Substitutions in a nanobody directed at RelE

The target is the addiction module toxin RelE from the Microgenomates group.

Target sequence: MYEIILSPLAVKRYKRIGTKEQPKADRKIESLSNNPFIGKALSGEYKGRFSLRAWPLRIIYTIDREAQTVTIITINYRGSVYKN

Starting nanobody, numbered sequentially along the chain: QVQLQESGGGLVQAGGSLRLSCATSTHIGDFHTFAWFRQAPGKEREFVAVLRIITGRTDYANSVKNRFTISRDNAKNTVYLQMNSLKPEDTAVYYCAASGIPIFTRDREYFDNWGQGTQVTVSS

In silico complex, binder last:
């Protein structure tokens, strides 16, 4: 069972998510505690990160197997993660 | 602005029970995660229990597992710690902590809302 923490960026982004969308993010984040490998492993310059869809949101996270900890790096609306 | 107020501490004989309460000044659903920590004299504040409000998921320190239960009453905006089979080593100040973001962790550094604490003393 994995602990879940949020990076400072993820905290900032979470607080800006509308109250309708926050429960969706919560449920998806909770699922990572049971199995953090349900997301898509990223490659290239994002290697070591994972992506999980929580429509209309995308959750980016890392996994530390030794510490049994998932760190949520950022949460964004679809298409906004790479807007600049 | 948000205040957490613990109550229910006191003196109890070993083997006894106590229930601690943590009342919030706002609606309990404004928080995602509650926890209890404790601090014995001369020691660091240590994890006791954690609760995710929406899912009801819990975790416990090994030293209290099967003896302590974290729970809540949403109508009363209160989180509880039921402590059974108390031992002298459970003597500590017990703190309620809360977070408005969806963490689930034993690490006290991720909690930004804290109560003032309530003393629990377990005599042998």
């Amino acid at each position: 069972m994995y602990e879940i923490i949020l990076s400072p960026l993820a905290v900032k982004r979470y607080k800006r998510i509308g109250t309708k969308e926050q429960p969706k993010a919560d449920r998806k984040i909770e699922s990572l505690s049971n199995n953090p490998f349900i997301g898509k492993a990223l490659s290239g310059e994002y290697k070591g990160r994972f992506s999980l869809r929580a429509w209309p949101l995308r959750i980016i996270y890392t996994i530390d197997r030794e510490a049994q900890t998932v760190t949520i790096i950022t949460i964004n609306y679809r298409g906004s993660v790479y807007k600049n | 602005q948000v205040q957490l107020q613990e109550s229910g501490g006191g003196l109890v004989q070993a083997g006894g029970s106590l229930r601690l309460s943590c009342a919030t000044s706002t609606h309990i659903g404004d928080f995602h995660t509650f926890a209890w920590f404790r601090q014995a004299p001369g020691k660091e504040r240590e994890f006791v229990a954690v609760l995710r409000i929406i899912t009801g998921r819990t975790d416990y320190a090994n030293s209290v597992k099967n003896r302590f239960t974290i729970s809540r009453d949403n109508a009363k905006n209160t989180v509880y710690l039921q402590m059974n089979s108390l031992k002298p080593e459970d003597t500590a100040v017990y703190y309620c902590a809360a977070s408005g973001i969806p963490i689930f962790t034993r690490d006290r550094e991720y909690f930004d809302n804290w109560g003032q604490g309530t003393q629990v003393t377990v005599s042998s």

All structures and binding outcomes here come from computational prediction, and none has been measured in an assay.

The first trial makes I54T in CDR2 of the starting design, which serves as the initial reference. The binder's Ile54 only grazes the target's Asp26. The predicted change in binding is a large decrease. The variant cannot be placed on the target with confidence, and so slight an original contact does not explain the loss.

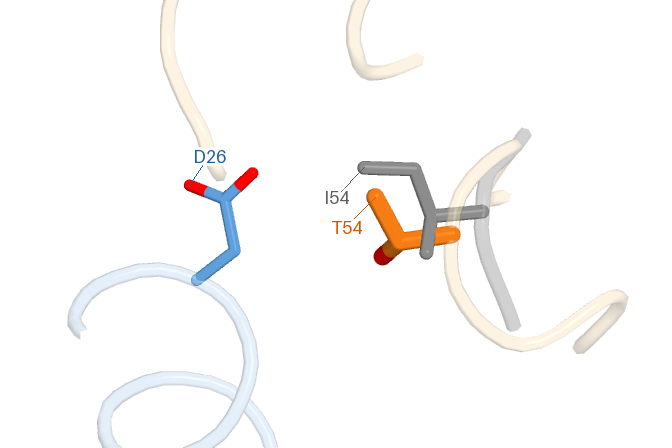
I54T beside the target's Asp26, with the old side chain in gray, the new one in orange and target residues in blue. Dashes in these pictures mark polar contacts in a single prediction; some don't hold up in repeat predictions, and the text doesn't count them.

The second trial makes I101V in CDR3, where the isoleucine rests against the target's Val11 and Tyr14. The predicted outlook for binding is positive. Valine keeps those contacts and adds the target's Leu6, while the binder's Ile103 now meets the target's Ile5. Removing one carbon preserves a branched, nonpolar side chain and may let the loop settle closer to this hydrophobic patch. The I101V design becomes the reference.

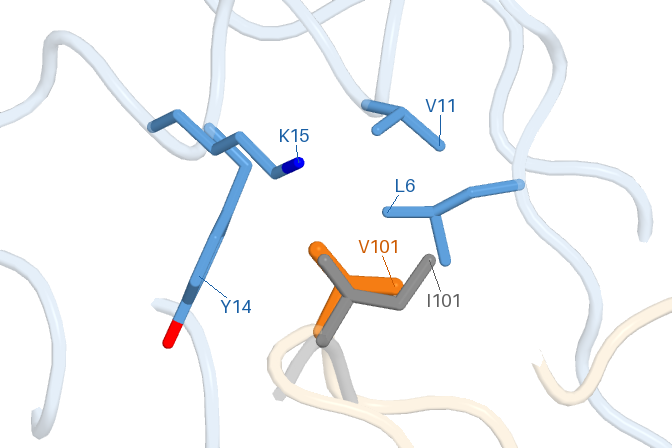
I101V with the target's Leu6, Val11, Tyr14 and Lys15.

The third trial, I103W, replaces that CDR3 isoleucine lying against the target's Ile5. If the binder takes on this substitution, its engagement with the target is predicted to be severely impaired. No reliable bound arrangement emerges. Tryptophan is hydrophobic too, but its broad, rigid indole is probably too large to fit beside the target's strand.

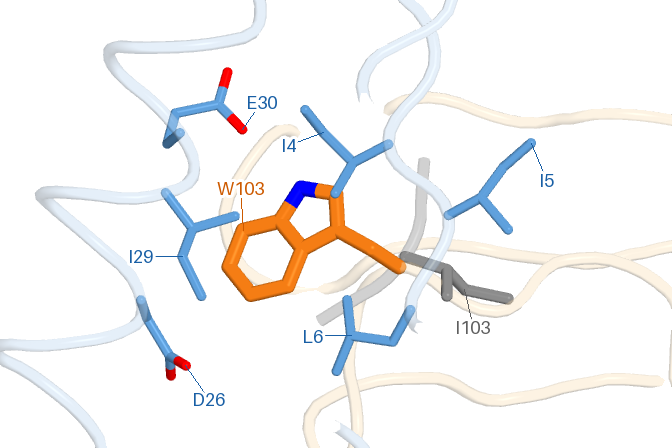
I103W with the target's Ile4, Ile5, Leu6, Asp26, Ile29 and Glu30.

The fourth trial makes T105F in CDR3. The threonine hydrogen-bonds to the target's Glu3 and lies against both Glu3 and Ile5. The expectation is that T105F greatly weakens binding. Again the model finds no dependable placement. Phenylalanine removes a hydroxyl and adds a bulky ring, and this trial alone cannot separate the two effects.

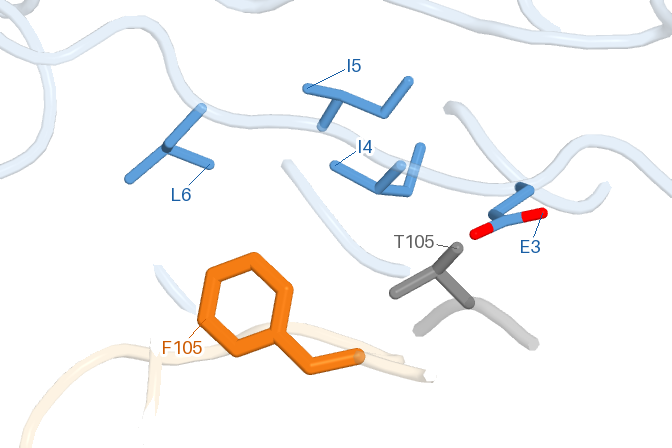
T105F with the target's Glu3, Ile4, Ile5 and Leu6.

The fifth trial, D107R, reverses the charge of a CDR3 residue that has no steady contact with the target. The computed change in binding is an increase. Arg107 forms a salt bridge with the target's Glu3 and a hydrogen bond to its Thr69, although the binder's Phe104 loses its packing against the target's Ile4. A long, positive side chain plausibly suits this acidic neighborhood better than a short, negative one. D107R joins I101V in the reference.

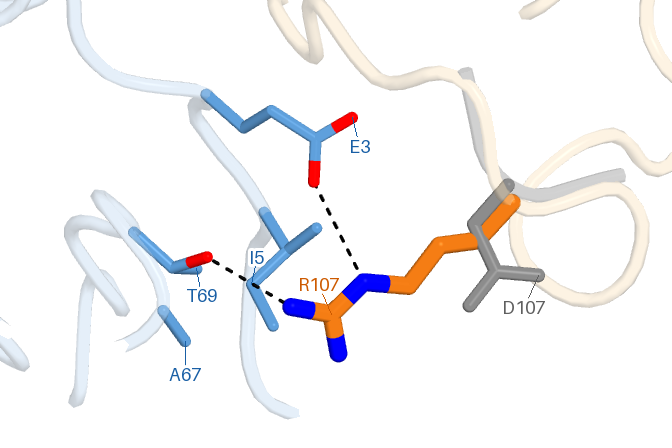
D107R with the target's Glu3, Ile5, Ala67 and Thr69.

The sixth trial makes Y110E in CDR3, where the tyrosine leans on the target's Ile5. The predicted outlook for binding is strongly negative. Glutamate hardly reaches Ile5, and the nanobody shifts. Its Ile54 and Thr55 find new contacts on a target helix, but His32 loses its hydrogen bond to the target's Asp26, and Arg57 parts from the target's Met1 and Ser33. A carboxylate is a poor cover for a nonpolar side chain, so the aromatic ring probably helps hold the binder in position.

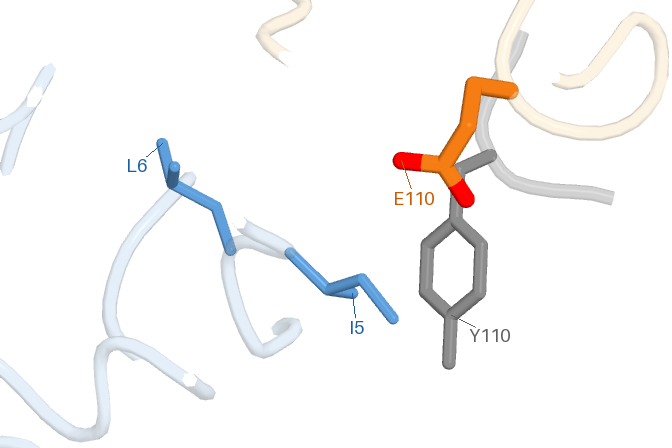
Y110E with the target's Ile5 and Leu6.

The seventh trial, R106Y, alters a CDR3 residue that makes a backbone hydrogen bond to the target's Glu3. With this substitution, engagement is expected to be greatly impaired. Tyr106 only brushes Glu3, and the binder again shifts, giving up the same His32 and Arg57 contacts as in the preceding trial while gaining some packing elsewhere. A backbone bond does not itself require arginine, so the side chain may act indirectly, by shaping the loop or supplying positive charge near the glutamate.

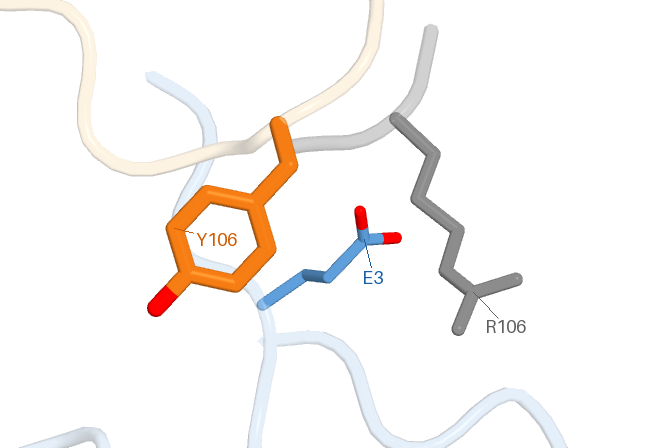
R106Y beside the target's Glu3.

The eighth trial makes I103W again, now in a reference that carries D107R. The binder's Ile103 still rests on the target's Ile5. The prediction is that the substitution sharply weakens binding. As before, no trustworthy complex is found. The added salt bridge does not rescue the tryptophan, which is consistent with a shortage of room.

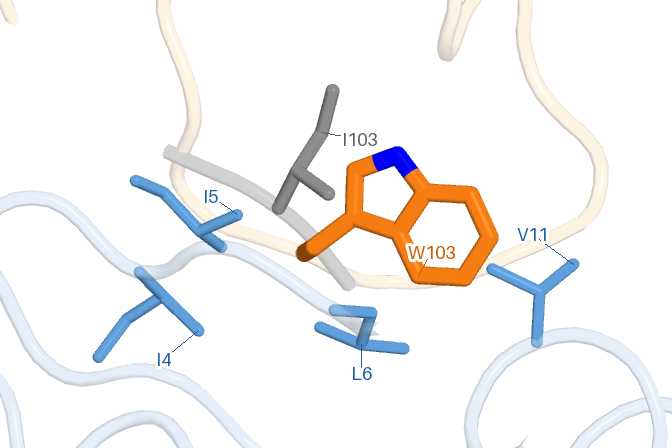
I103W with the target's Ile4, Ile5, Leu6 and Val11.

The ninth trial makes P102Y in CDR3, where the proline sits against the target's Tyr14. The modelled change in binding is a large decrease. Yet Tyr102 touches the target's Ile4, Tyr14, Asp26, Ile29 and Glu30 and hydrogen-bonds to Glu30, while the binder's Arg52 gains a salt bridge with Asp26. The binder's Ile103, however, leaves the target's Ile5. More contacts need not mean a better fit, and these may come at the expense of a loop shape that proline maintains.

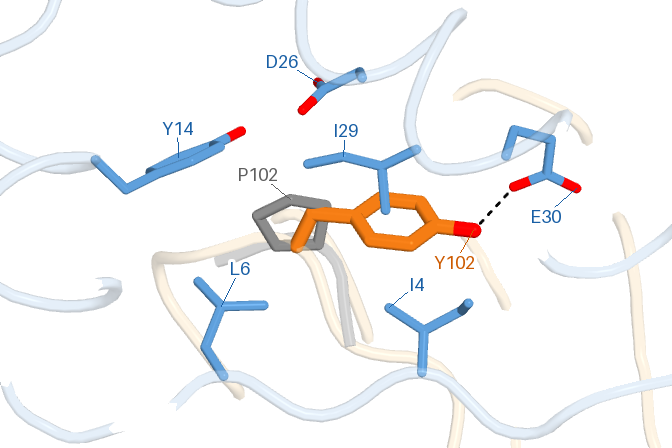
P102Y with the target's Ile4, Leu6, Tyr14, Asp26, Ile29 and Glu30.

The tenth trial, P102L, exchanges the same proline, in contact with the target's Tyr14, for an aliphatic residue. The computed outlook for binding is strongly negative. Leucine meets the target's Asp26 and Ile29 instead of Tyr14, and the binder's Ile103 again loses the target's Ile5. A similar result with a different side chain suggests that what matters is proline's compact ring, which restricts backbone rotation.

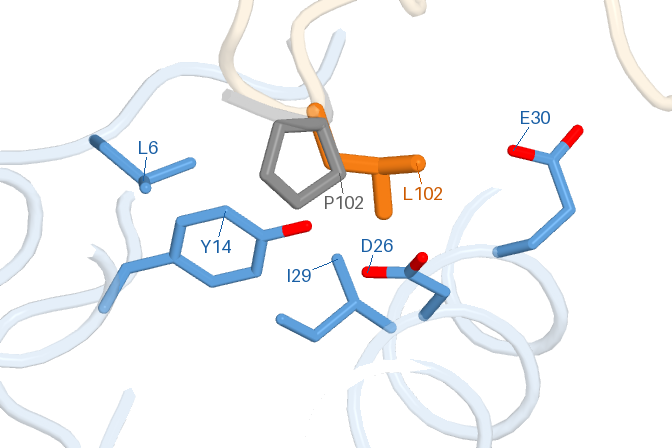
P102L with the target's Leu6, Tyr14, Asp26, Ile29 and Glu30.

The eleventh trial makes T55A in CDR2, where the threonine lies against the target's Glu30. If the binder takes on T55A, its engagement is predicted to be roughly preserved. Alanine still touches Glu30, although the binder's Arg57 loses its hydrogen bond to the target's Ser33. A methyl group appears sufficient here. With no clear gain, the reference keeps threonine.

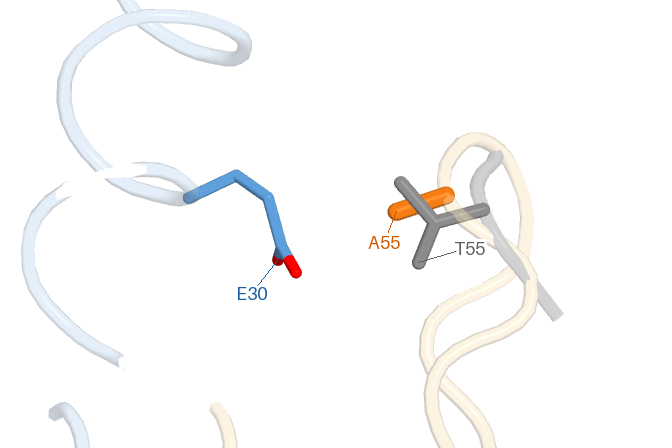
T55A beside the target's Glu30.

The twelfth trial, T105V, returns to the threonine that hydrogen-bonds to the target's Glu3 and contacts Glu3 and Ile5. The expectation is that binding stays about the same. Valine retains only the packing against Glu3, and the binder's Ile103 also loses Ile5. Meanwhile the binder's Ile54 and Pro102 gain contact with the target's Asp26, and Phe104 with its Met1. Since valine has nearly the shape of threonine but no hydroxyl, the hydrogen bond seems dispensable, and bulk becomes the likelier problem with T105F. The reference is unchanged.

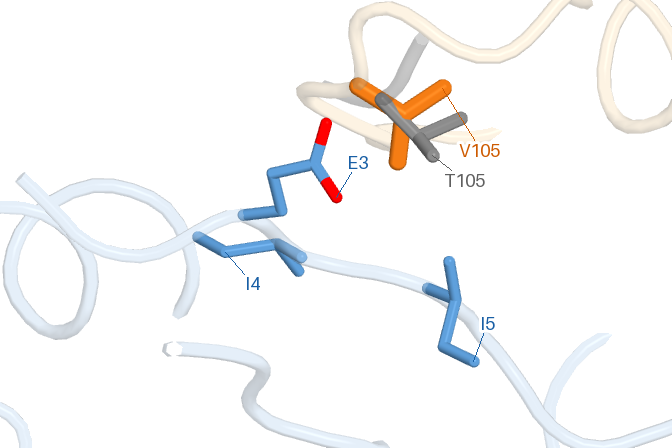
T105V with the target's Glu3, Ile4 and Ile5.

The thirteenth trial makes G100F in CDR3, where the glycine is only marginally in contact with the target's Tyr14. The predicted change in binding is essentially none. Phenylalanine scarcely touches Tyr14 either, so its ring presumably lies outside the interface. The substitution is not carried forward.

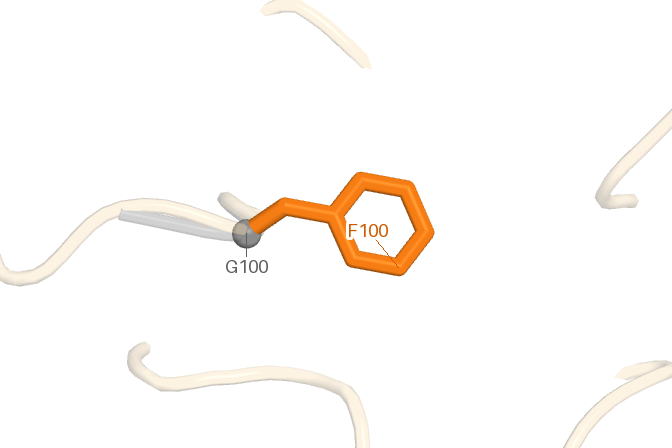
G100F, with no target residue near enough to be drawn.

The fourteenth trial makes H32R in CDR1. The histidine rests on the target's Tyr14 and hydrogen-bonds to Tyr14 and Asp26. The modelled outlook for binding is positive. Arginine keeps both interactions with Tyr14 and bonds to the target's Gln22 in place of Asp26. In CDR2, Arg52 gains a hydrogen bond to the backbone of the target's Asp26 and contact with its Glu30, and Ile54 meets its Pro23, while Arg57 leaves its Met1. Arginine's length and polar tip probably let it span Tyr14 and Gln22, which may also seat CDR2 better. H32R enters the reference.

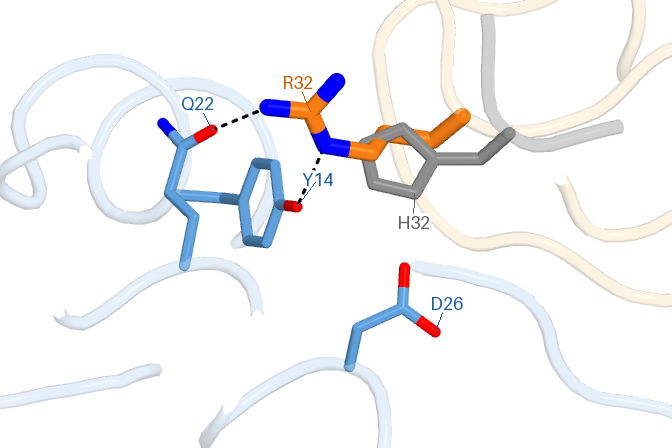
H32R with the target's Tyr14, Gln22 and Asp26.

The fifteenth trial, F104L, changes a CDR3 residue that contacts the target's Met1 and Ile4 and shares a backbone-to-backbone hydrogen bond with Ile4. With leucine here, engagement is expected to be largely preserved. The backbone bond and the packing against Ile4 survive, while contact with Met1 is lost, as is that between the binder's Val101 and the target's Lys15. The essential part thus seems to be the association with Ile4, which needs no aromatic ring. The reference retains phenylalanine.

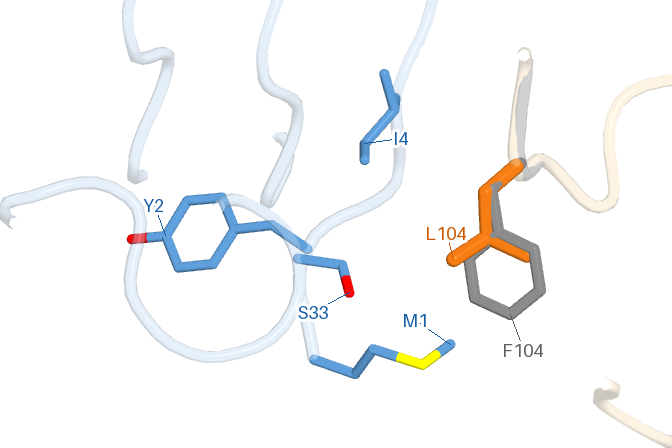
F104L with the target's Met1, Tyr2, Ile4 and Ser33.

The sixteenth trial makes R32W, replacing the arginine that lies against the target's Tyr14 and hydrogen-bonds to Tyr14 and Gln22. The prediction is that R32W weakens binding. Tryptophan holds no steady contact with the target. The binder's Arg52 and Ile54 lose the contacts they gained with H32R, although its Arg57 and Pro102 pick up others. The rigid indole apparently cannot put a hydrogen-bond donor where flexible arginine does.

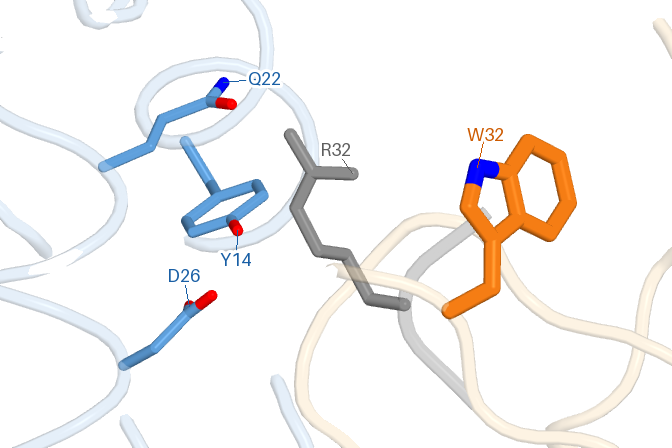
R32W with the target's Tyr14, Gln22 and Asp26.

The seventeenth trial, R32M, removes the same arginine, hydrogen-bonded to the target's Tyr14 and Gln22. The computed change in binding is a decrease. Methionine still lies against Tyr14 but makes neither hydrogen bond, and the binder's Thr55 loses contact with the target's Arg27. Because methionine resembles arginine's flexible stem without its charged tip, the comparison suggests that packing alone is not enough here.

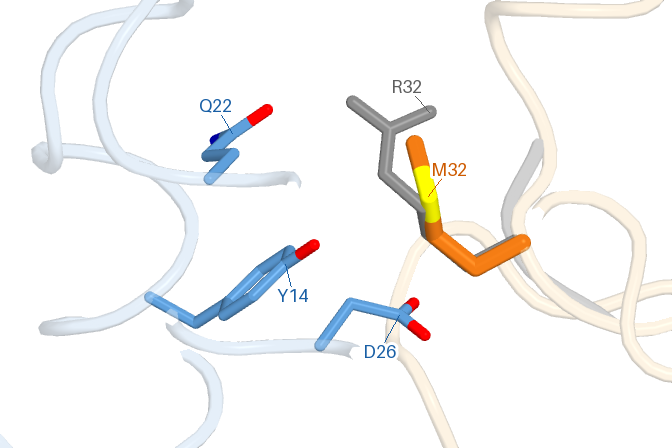
R32M with the target's Tyr14, Gln22 and Asp26.

The eighteenth trial makes P102V. In the current reference, this proline contacts the target's Tyr14 and Asp26. The predicted outlook for binding is strongly negative. Valine keeps those contacts and adds the target's Ile29, but CDR2 loosens: Arg52 loses its bond to the backbone of the target's Asp26, and Ile54 leaves the target's Pro23 and Asp26. Even a residue close to proline in size fares poorly, which points to backbone constraint as the common factor at this position.

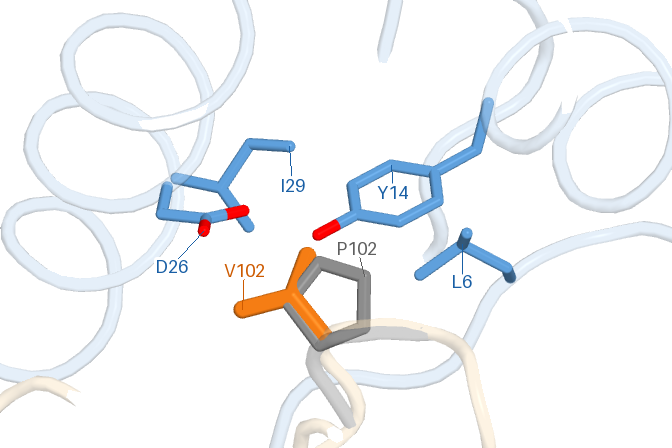
P102V with the target's Leu6, Tyr14, Asp26 and Ile29.

The best design overall is the reference established in the fourteenth trial, carrying H32R, I101V and D107R. It is predicted to bind far better than the starting nanobody, and its interface is modelled with confidence.

Final sequence: QVQLQESGGGLVQAGGSLRLSCATSTHIGDFRTFAWFRQAPGKEREFVAVLRIITGRTDYANSVKNRFTISRDNAKNTVYLQMNSLKPEDTAVYYCAASGVPIFTRRREYFDNWGQGTQVTVSS

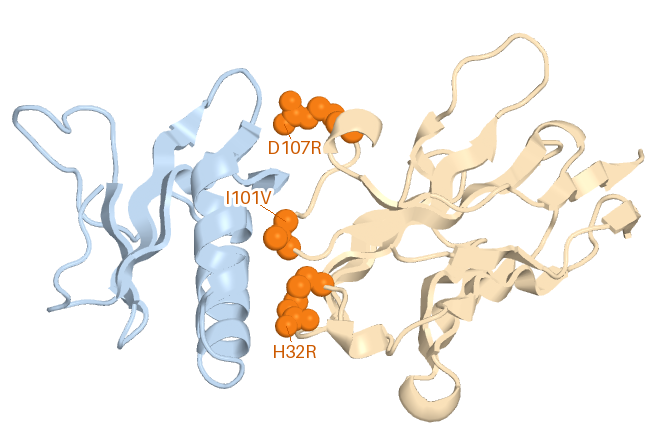
The whole final complex, with the target in pale blue, the binder in pale orange and the side chains that differ from the start as orange spheres.

The predictions favor a binder whose CDR3 fits closely along the target's strand from Glu3 to Leu6 and against the helix bearing Val11 and Tyr14. On the binder, this calls for a small, branched hydrophobic residue at 101, proline at 102, isoleucine at 103 and tyrosine at 110, the last two covering the target's Ile5. Position 104 bonds through its backbone to the target's Ile4 and accepts phenylalanine or leucine, while 105 suits compact threonine or valine. Around the target's Glu3, arginine is preferred at both 106 and 107.

Across the target's helices, the predictions favor a long hydrogen-bond donor at binder position 32, with arginine reaching Tyr14 and Gln22. In CDR2, Arg52 pairs with the target's acidic Asp26 and Glu30, Ile54 lies against its Pro23 and Asp26, and Thr55 and Arg57 also meet Glu30, although 55 tolerates alanine. Extra bulk at 100 brings no predicted benefit. The changes to avoid are large aromatic rings at 103 and 105, replacement of Pro102, threonine at 54, tyrosine at 106, glutamate at 110, and tryptophan or methionine in place of Arg32.